# A helical minibinder against HemY, swap by swap

The target was the heme biosynthesis protein HemY from Bacillaceae, or possibly one domain of it. All structures and binding outcomes here were predicted by computation, and none was measured in an assay.

Target sequence: MEVFITNEAINVINETASLQEDQVLFIQYETDGCGCVVSGVSQLVELKEQDITDRELLIETTPLPFRVAIEKRVEWIYDEKLIIDFSKNANMLQLKSPNQMINPRMSFMSWSKSTQNV

Starting binder, 92 residues: GILEIFLKDPEEFTKKYFNFLDKLEKEAKKFSLEEQEKIYNFVFKFMFNLFGDPFNNKPPSPEIDAFVDFYHKFNLRLTFLKHEVKLKIEAQ

The two are predicted to dock like this:
């Protein structure tokens, strides 16, 4: 599996968060209360490297600078190539593959910038 | 555009698109597993182009949220249909 990222997405993520060296991005697949894979959506969150387990894949983006964790249990939902993109007109991060829009409106909320006292 | 068609009658739109997936699965099974995978790949590309305008050009709103909710369910079922074919190919 490969994870590509556009310059627009890099810029938006860096504006939203200040990831530390011990942090990665996590494409988390959130399901409803039944845990049914057929009802979930992907979202982007921050994750500490120490919290990564053998249940996740860890992949460097092309181009850098990020590392991205992905849950093995839902890898089959994703294509062999993922693209993290940003739509200026929709003002939304997106998760794509070459053949499919996986999530046209992927949320990302970071605590790192929202907790600054400056 | 496709969003306006959805909003006119979301329940009927949803029913028609899921009925399309039911018919697609039934008709695709008449072909080899490799041909079925090609059929699903074509449908993915077609749907990607059909739905792209609202996803790329509409800011957040309750209307686009409802359409995105439909899309997640539709896309996930299509993904499941392709995945079942891929598993059968791998089991050969």
């Amino acid at each position: 599996m490969e994870v590509f990222i556009t310059n627009e997405a890099i810029n938006v993520i860096n504006e939203t968060a200040s990831l530390q060296e011990d942090q990665v991005l996590f494409i988390q697949y959130e399901t409803d209360g039944c845990g049914c894979v057929v009802s979930g959506v992907s979202q982007l969150v921050e994750l500490k490297e120490q919290d990564i387990t053998d249940r996740e894949l860890l992949i460097e983006t092309t181009p850098l600078p990020f590392r991205v964790a992905i849950e093995k249990r839902v890898e089959w939902i994703y294509d062999e190539k993922l693209i993290i993109d940003f739509s200026k007109n929709a003002n939304m991060l997106q998760l794509k593959s070459p053949n499919q829009m996986i999530n046209p409106r992927m949320s990302f909320m970071s605590w790192s910038k929202s907790t600054q006292n400056v | 555009g496709i969003l306006e068609i959805f909003l006119k009658d979301p329940e009927e739109f949803t029913k028609k698109y899921f009925n399309f997936l039911d018919k697609l699965e039934k008709e695709a099974k008449k072909f080899s597993l490799e041909e079925q995978e090609k059929i699903y790949n074509f449908v993915f590309k077609f749907m990607f182009n059909l739905f792209g305008d609202p996803f790329n050009n509409k800011p957040p709103s309750p209307e686009i949220d409802a359409f995105v909710d439909f899309y997640h369910k539709f896309n996930l079922r299509l993904t499941f249909l392709k995945h079942e074919v891929k598993l059968k190919i791998e089991a050969q």

The binder rested its third and fourth helices against the target's N99 to R105 stretch, a short strand with flanking loops. From helix 3, F44, K45, F48 and F55 lay along target N99, Q100, M101 and P104, while N56 and N57 hydrogen-bonded to target S87, Q94 and N89.

From helix 4, D65 formed a salt bridge with target R105, Y71 bonded to the backbone of target M101, and H72 sat against target V41 and N103. Farther along, binder N75 and T79 bonded to target Q100, and binder H83 leaned on target W76.

## 1. Position 58

Swapping K to L at position 58 lowered predicted affinity. Both side chains only grazed target N89 and A90 from a binder loop, so the contacts did not explain the loss.

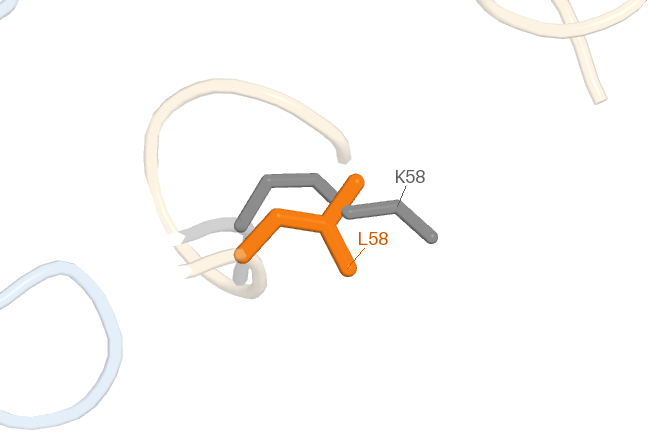
K to L at position 58, with the old side chain gray and the new one orange; target residues, blue in other close-ups, are too distant to appear. Each close-up shows one of several predicted models, with close polar atoms joined by dashes; the description keeps to bonds found in a majority of the models.

## 2. Position 83

With H to P at position 83, the modelled interaction became much weaker. Proline gave up histidine's packing on target W76, and binder T79 lost that contact too, while binder F80 settled onto target V37, V38 and I77. Proline lacks a backbone NH and probably disturbed helix 4.

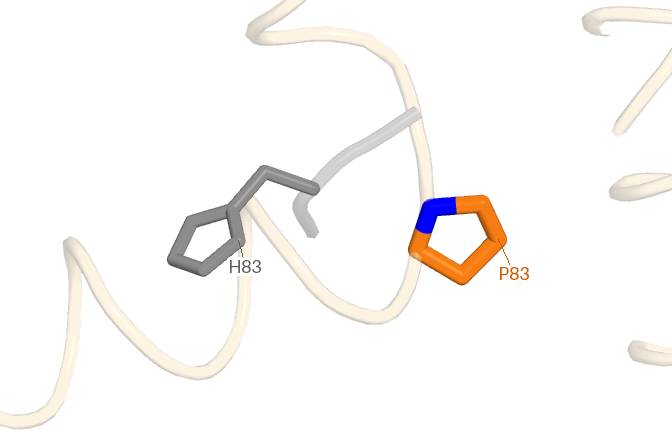
H to P at position 83, with the old binder superposed on the new pose.

## 3. Position 48

The F to E swap at position 48 had a strongly negative predicted effect. Phenylalanine had covered target Q100 and M101, whereas glutamate only brushed P98 through Q100, and binder N75 lost its bond to Q100. A charge was probably a poor match for the nonpolar M101 side chain.

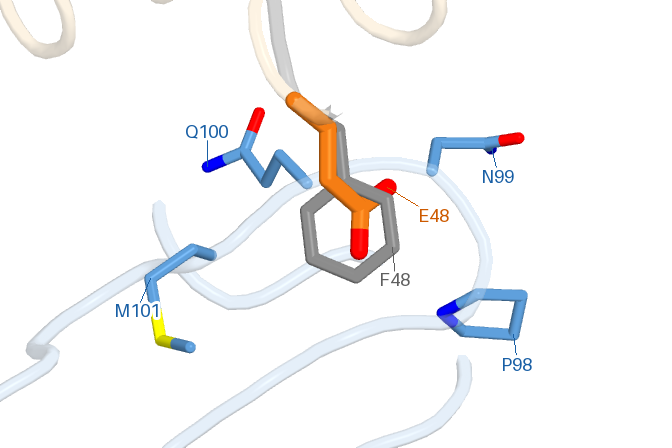
F to E at position 48, beside target P98 through M101.

## 4. Positions 57, 60 and 72

This mutant combined N to S at position 57, P to W at position 60 and H to Y at position 72, and predicted affinity decreased. Serine dropped the bond to target N89, tryptophan lay against target R105, and tyrosine bonded to the backbone of target G40 instead of to N103. Binder N75 and T79 also lost their bonds to target Q100. No swap could be blamed individually, and the start remained the best design so far.

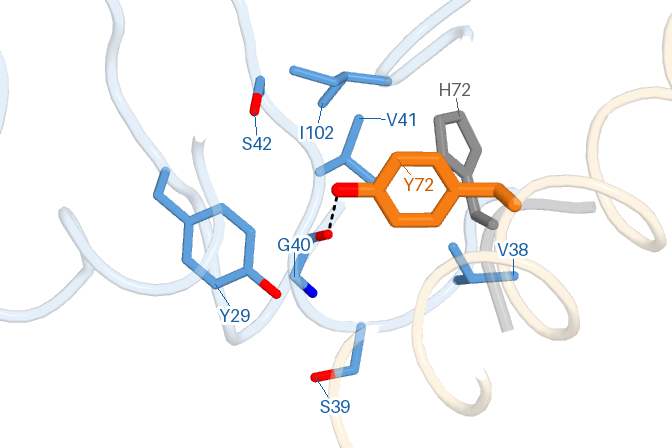
H to Y at position 72, near target V38 through S42.

## 5. Position 48

Predicted affinity increased with F to M at position 48. Methionine kept the packing on target Q100 and M101 and extended it to N99, while binder K45 gained a backbone-to-backbone hydrogen bond with N99. A flexible, still hydrophobic side chain may have let helix 3 settle closer. This mutant became the best design so far.

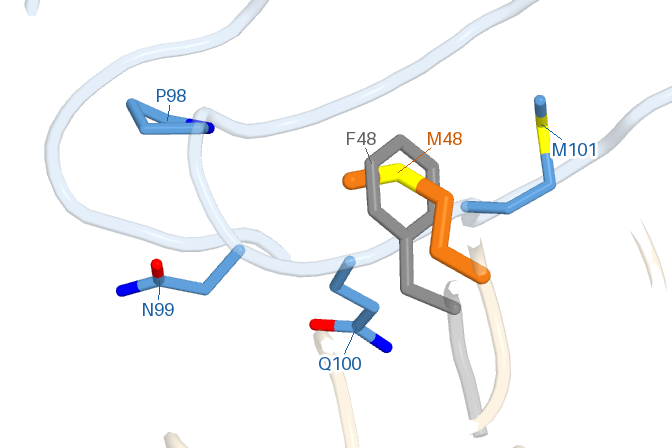
F to M at position 48, beside target P98 through M101.

## 6. Position 58

On the M48 background, K to L at position 58 weakened the modelled interaction. Leucine again only skimmed target N89 and A90, and binder T79 regained its packing on target W76. Neither observation accounted for the decline.

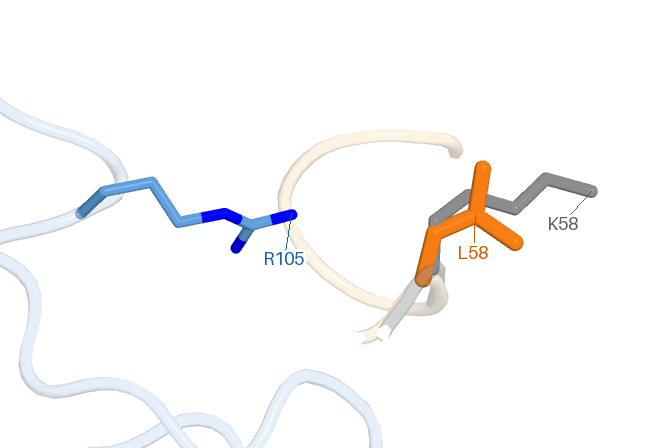
K to L at position 58, with target R105.

## 7. Positions 56, 71 and 72

Together, N to V at position 56, Y to F at position 71 and H to L at position 72 gave far lower predicted affinity. The old residues' hydrogen bonds to target S87, Q94, M101 and N103 disappeared. Valine and leucine found packing around target P104, but phenylalanine, lacking tyrosine's hydroxyl, held no lasting contact. Binder N57 picked up bonds to S87 and Q94, apparently too little to compensate.

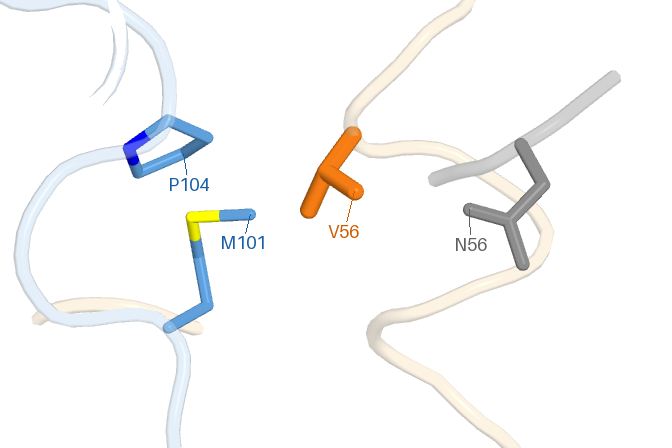
N to V at position 56, near target M101 and P104, with the old binder superposed on the new pose.

## 8. Positions 55, 65 and 83

The next mutant carried F to Y at position 55, D to E at position 65 and H to M at position 83, and predicted affinity fell sharply. The original residues had engaged target M101 and P104, R105, and W76, respectively. The mutant could not be placed reliably, leaving the cause unresolved.

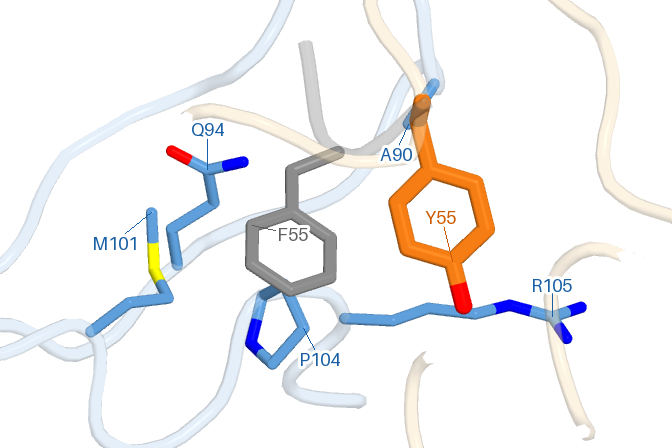
F to Y at position 55, with target Q94, M101 and P104.

## 9. Positions 68, 76 and 80

Combining V to A at position 68, L to M at position 76 and F to E at position 80 made the modelled interaction far weaker. Valine had rested on target P104 and R105, and leucine on target V38 and I77. Shrinking position 68 or putting a charge near target W76 could have hurt, but the new pose was too uncertain to tell.

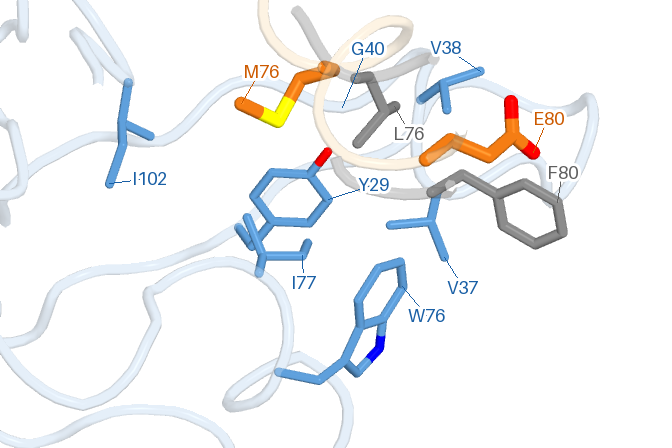
L to M at position 76 and F to E at position 80, with target V38, W76 and I77.

## 10. Position 72

H to R at position 72 left predicted affinity about level. Arginine preserved histidine's packing on target V41 and N103 and its bond to N103. An added bond to the backbone of target R105 brought no evident benefit, and histidine stayed.

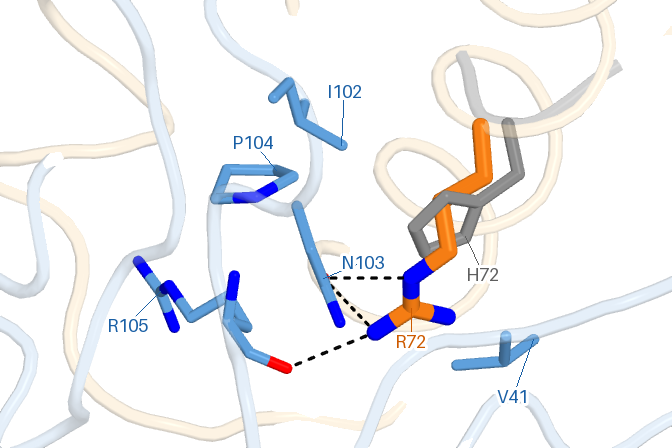
H to R at position 72, with target V41, N103 and R105.

## 11. Position 44

The predicted effect of F to Q at position 44 was positive. Glutamine still lay against target Q100 and could also hydrogen-bond to it, which plausibly suited this polar spot better than a ring. Binder T79 lost its own bond to Q100, but binder N41 and N75 gained bonds to target N99 and the M101 backbone, respectively. Q44 was carried forward alongside M48.

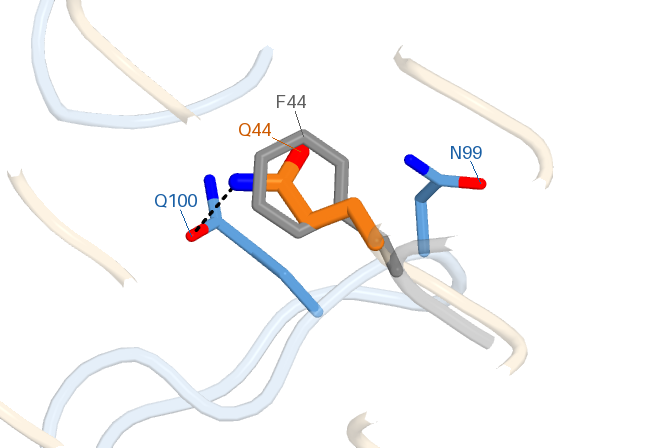
F to Q at position 44, beside target N99 and Q100.

## 12. Position 82

After K to Y at position 82, predicted affinity was much lower. Lysine had formed a salt bridge with target D79, while tyrosine found no stable partner. Binder M48 also slipped off target M101, suggesting that the charge pair helped seat the wider interface.

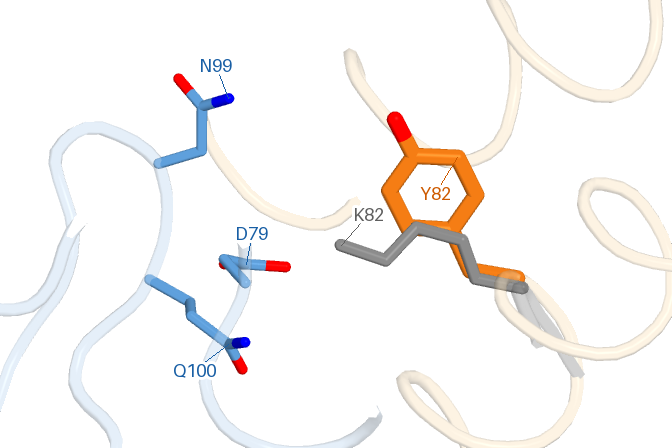
K to Y at position 82, with target D79, N99 and Q100.

## 13. Positions 41, 45 and 76

With N to I at position 41, K to H at position 45 and L to F at position 76, the modelled interaction grew stronger. Isoleucine traded hydrogen bonding to target N99 for packing against it. Histidine kept lysine's contacts with N99 and added a bond to the backbone of target P98. Phenylalanine stayed on target V38 and S39 and reached W76 in place of I77. Their separate contributions were unknown, and all three entered the best design so far.

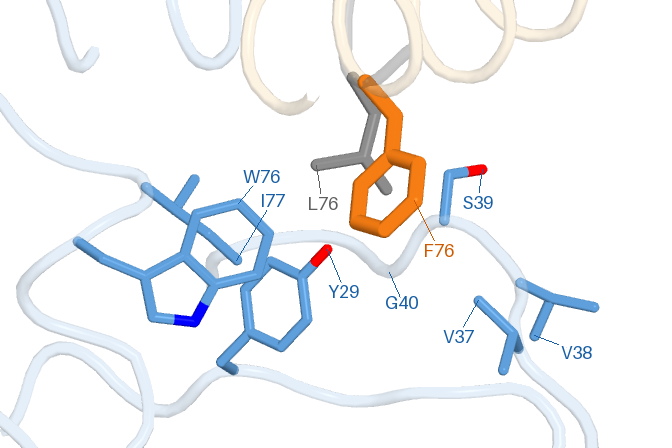
L to F at position 76, among target V38, S39, W76 and I77.

## 14. Position 72

Made alone, H to Y at position 72 had an essentially neutral predicted effect. Tyrosine lay on target V41 and N103 and supplied a bond to N103 that histidine no longer made in this background. The site seemed to tolerate the larger ring, but the swap was not kept.

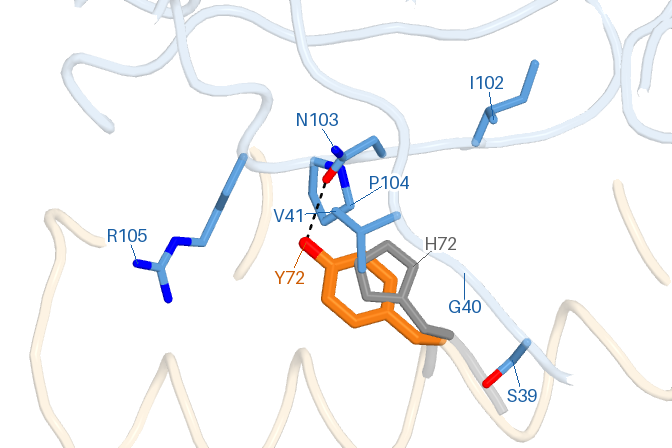
H to Y at position 72, with target V41 and N103.

## 15. Position 60

Predicted affinity hardly moved with P to V at position 60. Either small nonpolar residue rested on target M92 from the binder loop, and proline was retained.

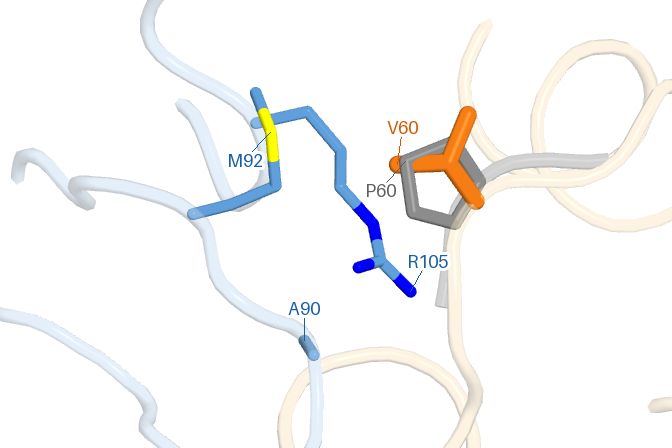
P to V at position 60, near target A90, M92 and R105.

## 16. Position 76

F to M at position 76 left the modelled interaction about as strong as before. Methionine held target V38 and exchanged S39 and W76 for I77, suggesting that this patch accepted different hydrophobic shapes. Phenylalanine stayed.

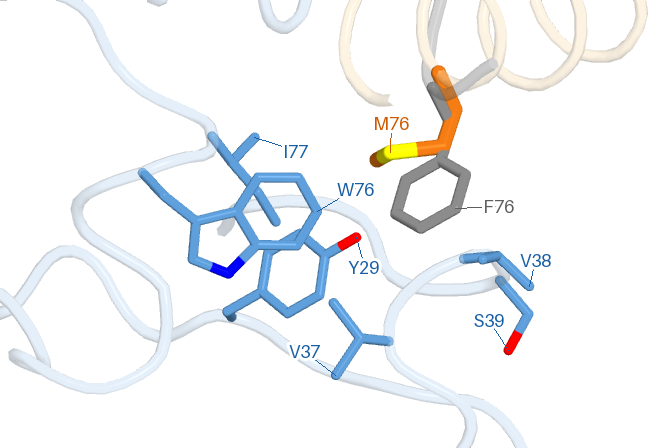
F to M at position 76, among target V38, S39, W76 and I77.

## The final design and what the predictions favored

The best design overall was mutant 13, carrying I41, Q44, H45, M48 and F76. Its predicted affinity was far higher than the start's, and its interface was modelled with confidence.

Final binder: GILEIFLKDPEEFTKKYFNFLDKLEKEAKKFSLEEQEKIYIFVQHFMMNLFGDPFNNKPPSPEIDAFVDFYHKFNFRLTFLKHEVKLKIEAQ

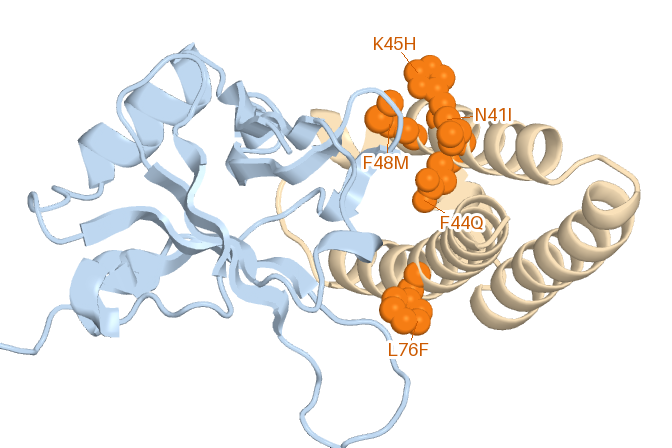
The final complex, with the target pale blue, the binder pale orange and side chains that differ from the start as orange spheres.

On helix 3, the predictions favored a close fit to target P98 through M101: a hydrogen-bonding glutamine at binder position 44 and a flexible, hydrophobic methionine at 48. Binder I41 and H45 were supported only as a group with F76.

On helix 4, they favored lysine at 82 opposite target D79, and a large hydrophobic residue, F or M, at 76 against target V38. Position 72 accepted H, R or Y, all able to pack and hydrogen-bond. Binder F55, N56, D65, V68 and Y71 held the surface around target Q94 and M101 through R105, though they were only ever changed in combinations.

The predictions argued against glutamate at 48, leucine at 58, tyrosine at 82 and proline at 83, and against replacing the hydrogen-bonding side chains at 56, 71 and 72 all at once with nonpolar ones.